Fitting a nanobody to a strand face of an SHS2 domain protein

The site on this target, an SHS2 domain-containing protein from Synergistales, posed a problem of mixed chemistry. Its strands presented an exposed phenylalanine among small side chains, with charged residues, a proline-containing loop and a helical surface nearby. A binder had to cover the nonpolar parts without stranding the polar ones. All structures and outcomes here were computed, and experiments might show different effects on binding.

Target sequence: MAWRLLEHTADAGFEAEADTLAEVFLDAAEAFLFLAAGLTPGDFPGSGEKSELFLSSPDGEELAVSWLNELLFLAETRSVFFLPVKVTVSLSPPAIAASGRTVPLNGRVLSVKAATYGGLVLRTSPRPFLRMILDL

Starting nanobody: QVQLQESGGGLVQAGGSLRLSCAASGRTSSKYTFAWFRQTPGKEREFVAAIFDKYDDTLYADSVKGRLTISRGNAKNTVSLQMNVLKPDDTAVYYCAAIDSYYYSAYSYWGQGTQVTVSS

The two are predicted to dock like this:
Amino acid sequence: MAWRLLEHTADAGFEAEADTLAEVFLDAAEAFLFLAAGLTPGDFPGSGEKSELFLSSPDGEELAVSWLNELLFLAETRSVFFLPVKVTVSLSPPAIAASGRTVPLNGRVLSVKAATYGGLVLRTSPRPFLRMILDL
Amino acid sequence: QVQLQESGGGLVQAGGSLRLSCAASGRTSSKYTFAWFRQTPGKEREFVAAIFDKYDDTLYADSVKGRLTISRGNAKNTVSLQMNVLKPDDTAVYYCAAIDSYYYSAYSYWGQGTQVTVSS
């Protein structure tokens, strides 16, 4: 686990840091699922439907926000959690290809309204790092 | 309905080149994000490359970056994968996928695949 919840703030959020940007984006999705629905790695079934997710954006900050807001969009409109397993990420140009599984919400209530730009930090050096605040 | 047809697979020696093509037919009024995946027996299929409907941005898996190039063909409903400096590890069935811009996740169209075999 290479992510942690933000402490000492009224806002819900997380920080993720890892050796690769792909790992940071995977960690961000895990943090989002925890904050949105209380999901942890042990809650992921092995039987979800295989699925692919593709996004592109004008810049890296928008890509990071769109990444999590797309997970939220699927939960709200399709009643599924997208559980990414493998991610390819670029910032030149900013784009994501994610492979994973979808699982039903099963009556879970979402705690998150949006991923936001407030306090957003995305950097690739000295190590890939993302901090994001979610609107509850 | 959209149907995808891959072509251009075959047998090639290590260090060689191939060019795969994928054509979409049927209801083709949308500009698609196209992607190539590959699968070897006993393994999960893996992402290779994508070309996005916006700005024709491209994305490559680390294992193929610098050797493979995705591009759109002459018609807006076609895509190609130029494969250079091929290695035995590139041996796989290559699948084309098209993502309708109206659907973001669970709705993609897949081709039947074309075999690429790289001999040492």
């Amino acid at each position: 686990m290479a992510w942690r919840l933000l402490e000492h703030t009224a806002d819900a959020g997380f920080e993720a840091e890892a050796d690769t940007l792909a790992e940071v984006f995977l960690d961000a999705a895990e943090a989002f699922l925890f904050l949105a629905a209380g999901l942890t790695p042990g809650d992921f079934p092995g039987s979800g439907e295989k699925s692919e997710l593709f996004l592109s954006s004008p810049d890296g900050e928008e890509l990071a926000v769109s990444w999590l807001n797309e997970l939220l969009f699927l939960a709200e409109t399709r009643s599924v959690f997208f559980l990414p397993v493998k991610v390819t990420v670029s910032l030149s140009p900013p784009a994501i290809a994610a492979s994973g599984r979808t699982v039903p919400l099963n009556g879970r209530v979402l705690s998150v309204k949006a991923a936001t730009y407030g306090g957003l930090v995305l950097r690739t050096s000295p190590r890939p790092f993302l901090r994001m605040i979610l609107d509850l | 309905q959209v149907q995808l047809q891959e072509s251009g697979g075959g047998l090639v020696q290590a260090g060689g080149s191939l060019r795969l093509s994928c054509a979409a037919s049927g209801r083709t009024s949308s500009k698609y994000t196209f992607a190539w995946f590959r699968q070897t027996p006993g393994k999960e299929r893996e992402f290779v490359a994508a070309i996005f409907d916006k700005y024709d941005d491209t994305l490559y898996a680390d294992s193929v970056k610098g050797r493979l190039t995705i591009s759109r063909g002459n018609a807006k409903n076609t895509v190609s994968l130029q494969m250079n400096v091929l290695k035995p590890d590139d041996t796989a069935v290559y699948y084309c996928a098209a993502i309708d811009s109206y659907y973001y996740s669970a709705y993609s169209y897949w081709g039947q695949g074309t075999q690429v075999t790289v001999s040492s």

Residues are numbered sequentially along each chain, without an antibody numbering scheme. At the start, the binder's Thr33, Ala35, Phe37, Phe47, Ala50, Phe52 and Ile99 surrounded target Phe54, while framework residues Glu44 and Arg45 formed salt bridges with target Lys50 and Glu52. Every edit was made to the binder, and each variant was compared with the template, the best design up to that point.

1. Asparagine in place of Thr58, with arginine in place of Ser105, was predicted to destabilize the complex severely. Thr58 in CDR2 had grazed target Pro93, and Ser105 in CDR3 had rested on target Leu74. The variant could not be placed reliably, leaving neither edit individually to blame.

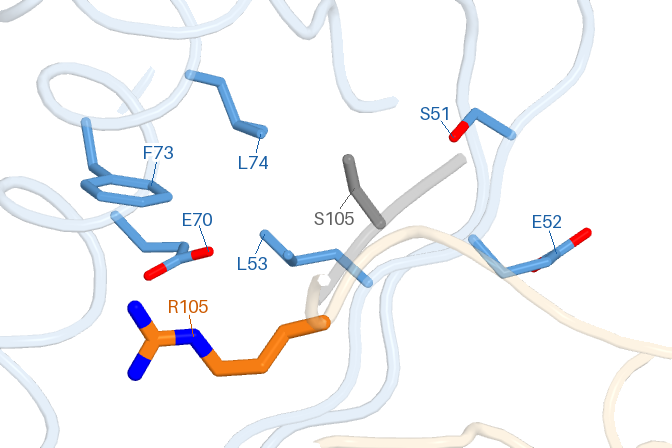
Arginine in place of Ser105, with the variant laid onto the earlier pose near target Glu70 and Leu74 (old side chain gray, new one orange, target residues blue). Throughout, dashed lines are the polar contacts of just the one model drawn; some don't hold up in repeat predictions, and the text doesn't count them.

2. With valine in place of Tyr104 and asparagine in place of Ala106, predicted affinity was higher. These CDR3 positions had only brushed the target, the tyrosine at Glu52, Leu53, Phe54 and Glu70, the alanine at Ser51. Neither replacement made a steady contact, and binder Ser105 left target Leu74, so the contacts did not explain the gain. Both edits entered the template.

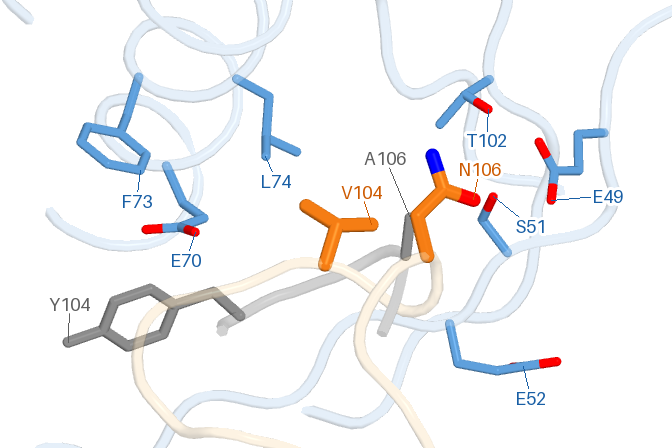
Valine in place of Tyr104 and asparagine in place of Ala106, near target Ser51, Glu52 and Glu70.

3. Lysine in place of Phe52 and asparagine in place of Tyr107 came out far behind in the prediction. Phe52 in CDR2 had covered target Phe54, Leu55, Ser56 and Ala95, whereas Tyr107 in CDR3 had no lasting contact. No credible binding mode emerged. Losing the ring's fit against that largely nonpolar patch was a plausible cause, though not an isolated one.

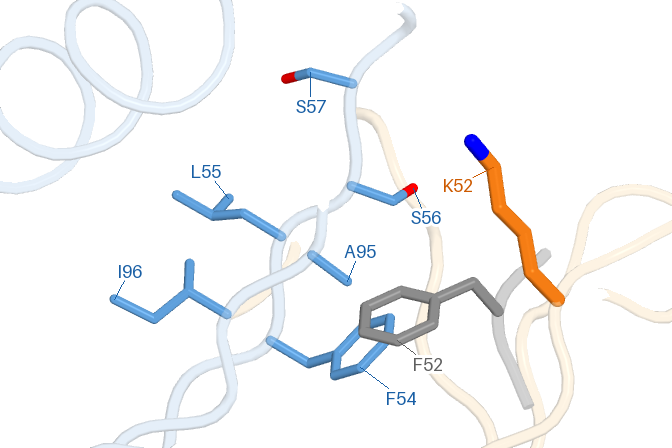
Lysine in place of Phe52, beside target Phe54, Leu55, Ser56 and Ala95.

4. Leucine in place of Ala35 was predicted to weaken binding sharply. The alanine's methyl group, in CDR1, had lain against target Phe54, and with leucine the model found no dependable pose. Both residues are nonpolar, so the likely difficulty was too little room for the larger one.

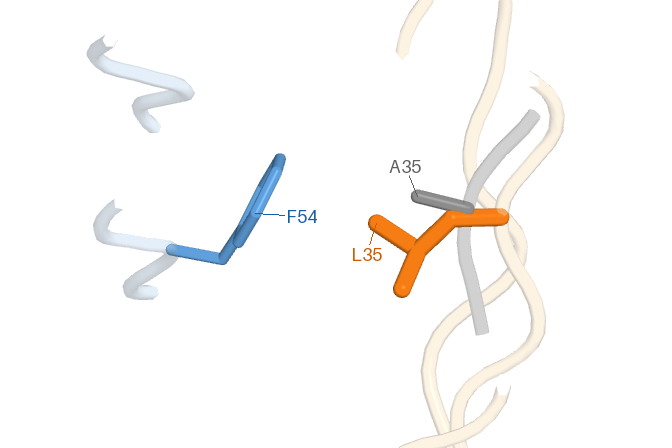
Leucine in place of Ala35, next to target Phe54.

5. The variant with tyrosine in place of Thr33 and proline in place of Ile99 underperformed in silico. Tyr33 in CDR1 still touched target Phe54, as threonine had, but Pro99 in CDR3 lost the isoleucine's contact with that ring, and binder Ala50 lost its contact too. A looser enclosure of the phenylalanine may have been the cost.

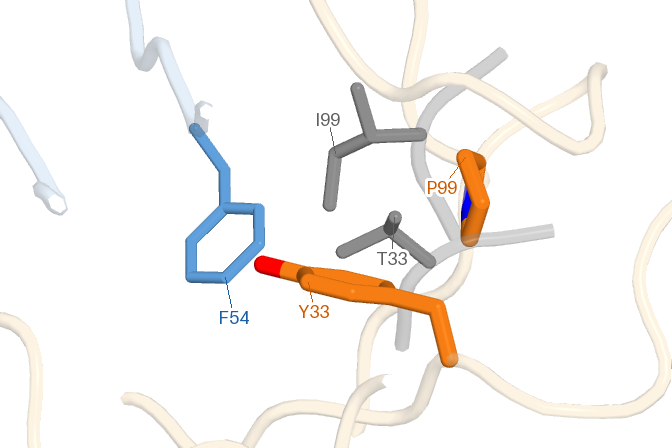
Tyrosine in place of Thr33 and proline in place of Ile99, around target Phe54.

6. For methionine in place of Phe52 and glutamate in place of Val104, predicted affinity was much lower. Val104 had no steady partner to lose, but Phe52 had spanned target Phe54, Leu55, Ser56 and Ala95. The new arrangement remained uncertain. Flexible methionine may have matched that surface less well than a flat ring, or the added charge may have interfered.

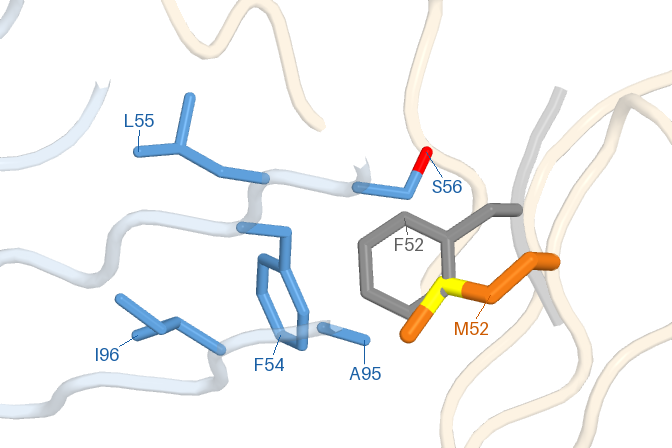
Methionine in place of Phe52, facing target Phe54, Leu55 and Ala95.

7. Serine in place of Thr58, together with tyrosine in place of Leu59, was predicted to destabilize the complex greatly. Thr58 had scarcely met target Pro93, while Leu59 in CDR2 had nestled among target Thr88, Ser90, Ala95, Ile96 and Ala97. The variant had no trustworthy pose. The leucine's broad footprint made its replacement the likelier cause.

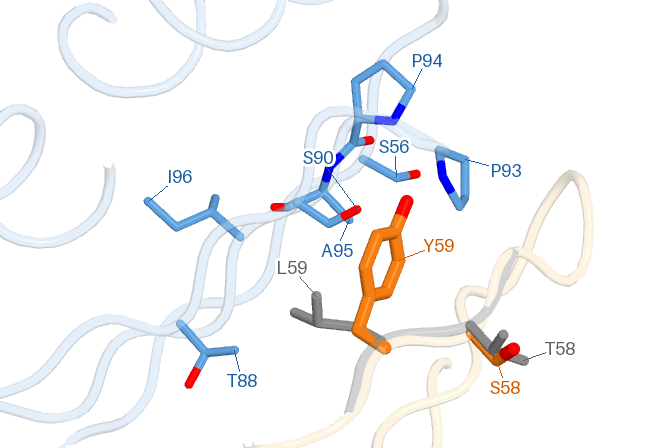
Tyrosine in place of Leu59 and serine in place of Thr58, laid onto the earlier pose near target Thr88, Ser90, Pro93 and Ala95.

8. Tyrosine in place of Ser105 was predicted to strengthen binding. In the template the serine had no persistent contact, whereas the tyrosine reached Leu74 and Arg78 on the target's helical surface. An aromatic ring can lie against both a leucine and the long stem of an arginine, which probably accounted for the gain. This edit was carried forward.

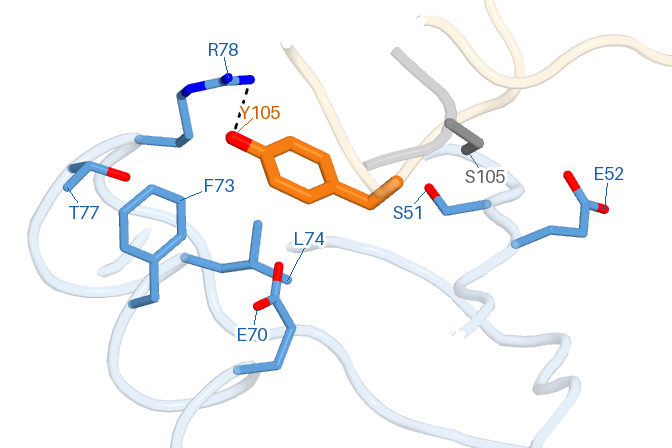
Tyrosine in place of Ser105, near target Leu74 and Arg78.

9. Phenylalanine in place of Asp57 and isoleucine in place of Tyr107 came out ahead in the prediction. In CDR2, the aspartate had touched only target Pro93, while the new ring covered Pro93 and Pro94, a common pairing of aromatic and proline surfaces. Ile107 settled against target Glu52 and Phe54, which the tyrosine had not steadily engaged. Binder Leu59 added target Val89, and binder Tyr105 gained a main-chain hydrogen bond with target Glu52, although binder Trp110 lost touch with that glutamate. The two edits joined the template together.

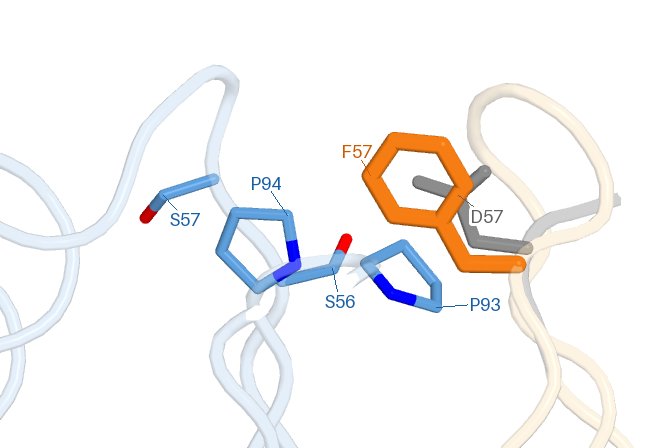
Phenylalanine in place of Asp57, beside target Pro93 and Pro94.

10. With histidine in place of Phe52 and phenylalanine in place of Tyr105, the variant badly underperformed in silico. Besides its main-chain bond, Tyr105 had been lying against target Leu74, Arg78 and Thr102. No convincing complex was modelled. The smaller, more polar histidine may have covered target Phe54 and Ala95 poorly, but its effect could not be separated from that of the lost hydroxyl.

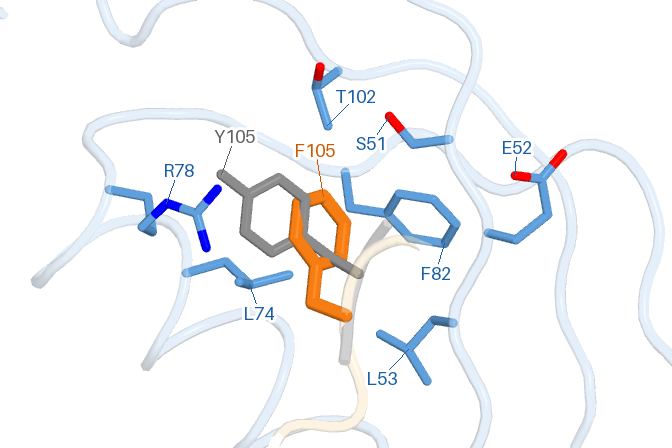
Phenylalanine in place of Tyr105, near target Leu74, Arg78 and Thr102.

11. Tyrosine in place of Ala50, again with phenylalanine in place of Tyr105, was predicted to weaken binding drastically. Ala50 in CDR2 had sat against target Phe54, and the variant had no well-defined pose. Crowding like that suspected at binder position 35 seemed likely, although Phe105 had not been tested alone.

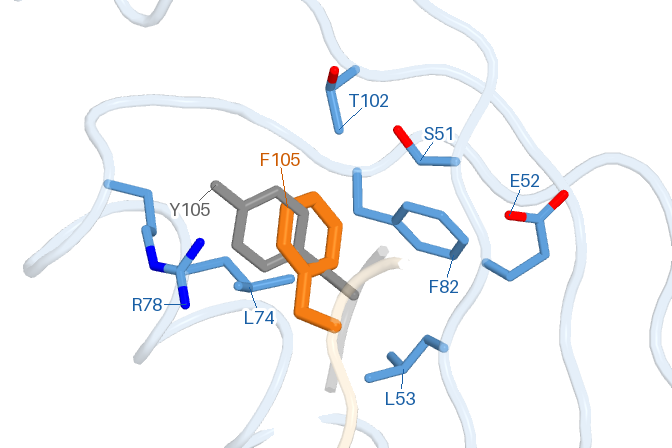
Phenylalanine in place of Tyr105, with target Glu52, Leu74 and Arg78.

12. Arginine in place of both Leu59 and Tyr105 left predicted affinity far lower. The leucine had fitted an uncharged strand patch around target Val89 and Ala95, and the tyrosine had lain next to target Arg78. With no reliable pose, burial of one new charge and repulsion of the other remained only possibilities.

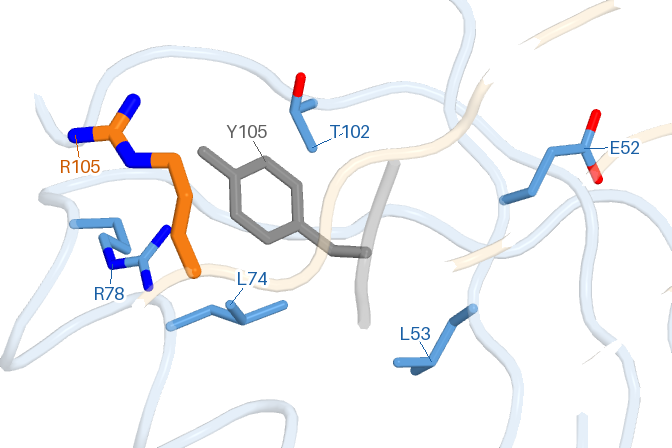
Arginine in place of Tyr105, laid onto the earlier pose near target Leu74, Arg78 and Thr102.

13. Tryptophan in place of Ile99 and lysine in place of Tyr105 came out behind in the prediction. Trp99 kept contact with target Phe54, and Lys105 formed a salt bridge with target Glu70, but gave up the tyrosine's contacts with target Leu74, Arg78 and Thr102. Binder residues 105 and 106 both lost their main-chain bonds to target Glu52. The bridge, and contacts regained by binder Thr33 and Trp110, apparently did not offset the combined changes.

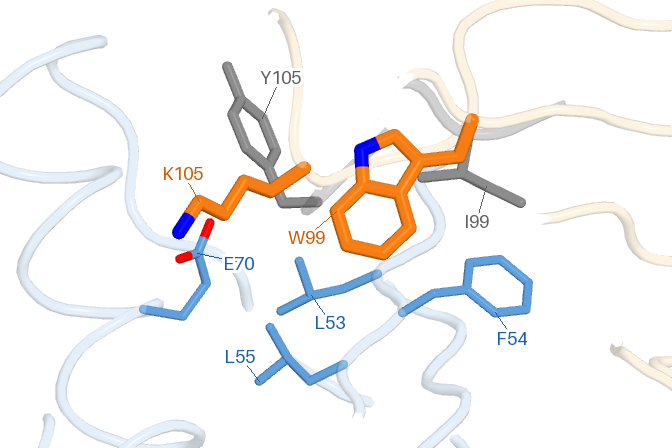
Lysine in place of Tyr105 and tryptophan in place of Ile99, with the old binder laid onto the new pose near target Phe54 and Glu70.

14. Tryptophan in place of both Phe52 and Thr58 was predicted to destabilize the complex markedly. Trp52 retained the phenylalanine's partners and added target Ile96, while Trp58 pressed on target Pro93, which threonine had only skimmed. Binder Val104 reached target Leu55, and binder Tyr105 moved to hydrogen-bond with target Ser51, losing Arg78 and its main-chain bond to Glu52. The added bulk may have disturbed the fit even while making new contacts.

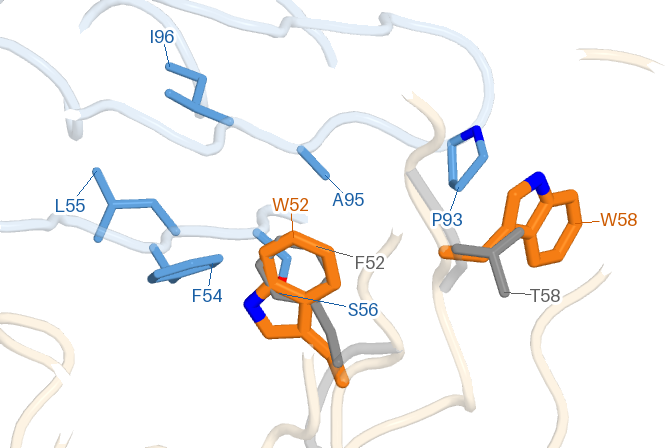
Tryptophan in place of Phe52 and Thr58, near target Phe54, Pro93 and Ile96.

15. Histidine in place of Tyr105 left predicted affinity essentially unchanged. It exchanged the tyrosine's partners for target Leu55 and Glu70, hydrogen-bonding to the glutamate and to the main chain of target Phe54. Binder Asn106 traded its main-chain bond with target Glu52 for a hydrogen bond to Arg78. The loop seemed to have a second, comparable arrangement, and the template kept tyrosine.

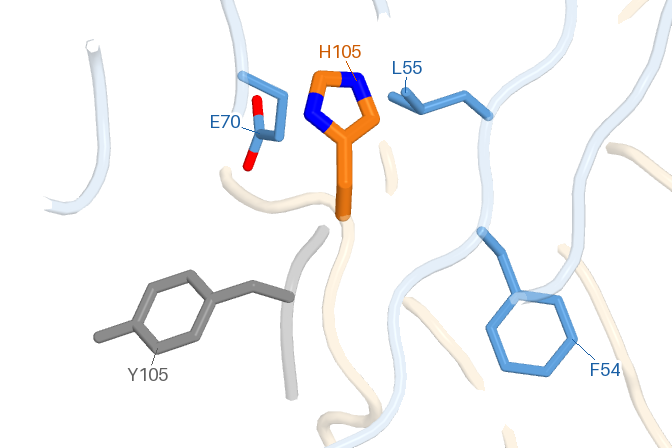
Histidine in place of Tyr105, with the old binder laid onto the new pose near target Phe54, Leu55 and Glu70.

16. Leucine in place of Phe57 underperformed in silico. Like the original aspartate, it reached target Pro93 but not Pro94. Also lost were binder Glu44's salt bridge to target Lys50, binder Leu59's contact with target Val89, and binder Tyr105's main-chain bond to target Glu52. This single edit suggested that covering both prolines helped seat the wider interface.

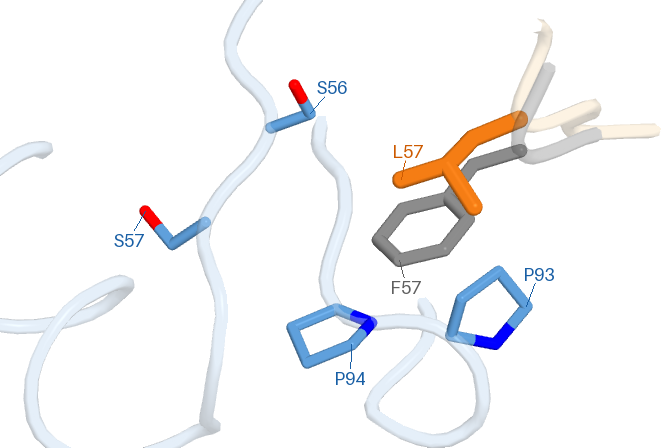
Leucine in place of Phe57, beside target Pro93 and Pro94.

17. Serine in place of Thr58 and arginine in place of Tyr102 came out about level in the prediction. Serine brushed target Pro93 much as threonine had. Arg102 in CDR3 lost the tyrosine's backbone hydrogen bond to target Arg78 and found no other partner. Neither edit was kept, but the tolerance of Ser58 pointed further toward Tyr59 as the problem in variant 7.

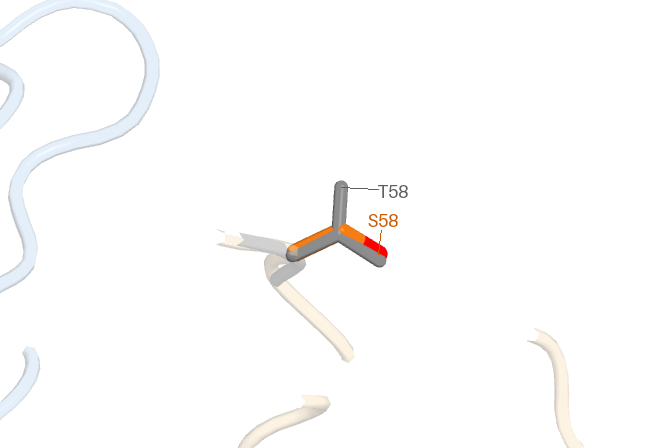
Serine in place of Thr58, with no target residue close enough to be drawn.

18. Valine in place of Tyr102 and leucine in place of Tyr105 were predicted to leave binding much the same. Val102 also lost the bond to target Arg78. Leu105 kept target Leu74 and Thr102 and added Phe82, while giving up Arg78 and the main-chain bond to Glu52. An aliphatic side chain could apparently serve here too, and the template stood.

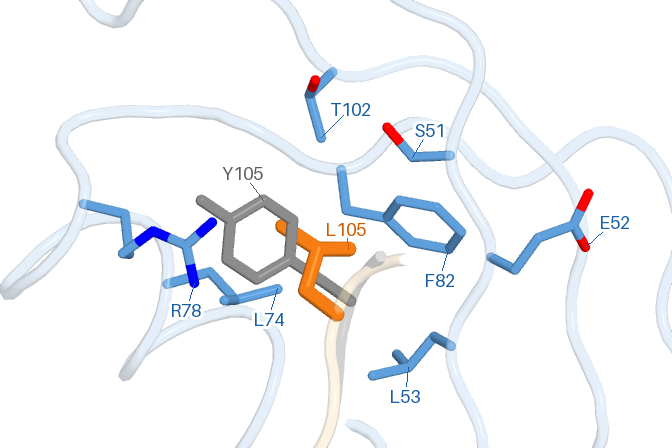
Leucine in place of Tyr105, near target Leu74, Phe82 and Thr102.

The best design overall was variant 9, which carried Phe57, Val104, Tyr105, Asn106 and Ile107. It came out far ahead of the starting nanobody in the prediction, with a confidently modelled interface.

Final nanobody: QVQLQESGGGLVQAGGSLRLSCAASGRTSSKYTFAWFRQTPGKEREFVAAIFDKYDFTLYADSVKGRLTISRGNAKNTVSLQMNVLKPDDTAVYYCAAIDSYYVYNISYWGQGTQVTVSS

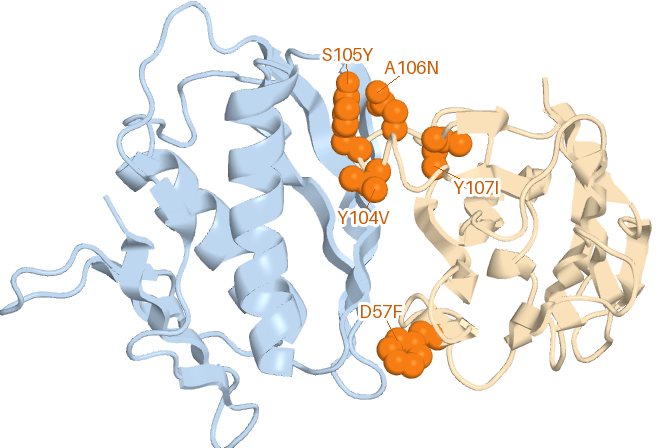
The whole final complex, with the target pale blue, the binder pale orange and side chains that differ from the start as orange spheres.

The predictions favored a snug nonpolar enclosure for target Phe54, built from the binder's small Ala35 and Ala50, aromatic Phe37, Phe47 and Phe52, and branched Ile99 and Ile107. They also favored leucine at binder position 59 on the neighboring strands, and phenylalanine at 57 across target Pro93 and Pro94. Binder position 105 was more accommodating: tyrosine against target Leu74 and Arg78 beat serine, and variants with histidine or leucine matched it. Binder Glu44 paired with target Lys50 and Arg101, and the CDR3 backbone with target Glu52, although neither pairing was tested in isolation.

The changes to avoid, on these predictions, were added bulk at binder positions 35 and 50, replacement of Phe52, Phe57, Leu59 or Ile99, and lysine or arginine at 105. Only the warnings at 35 and 57 rested on single edits; the others were inferred from pairs.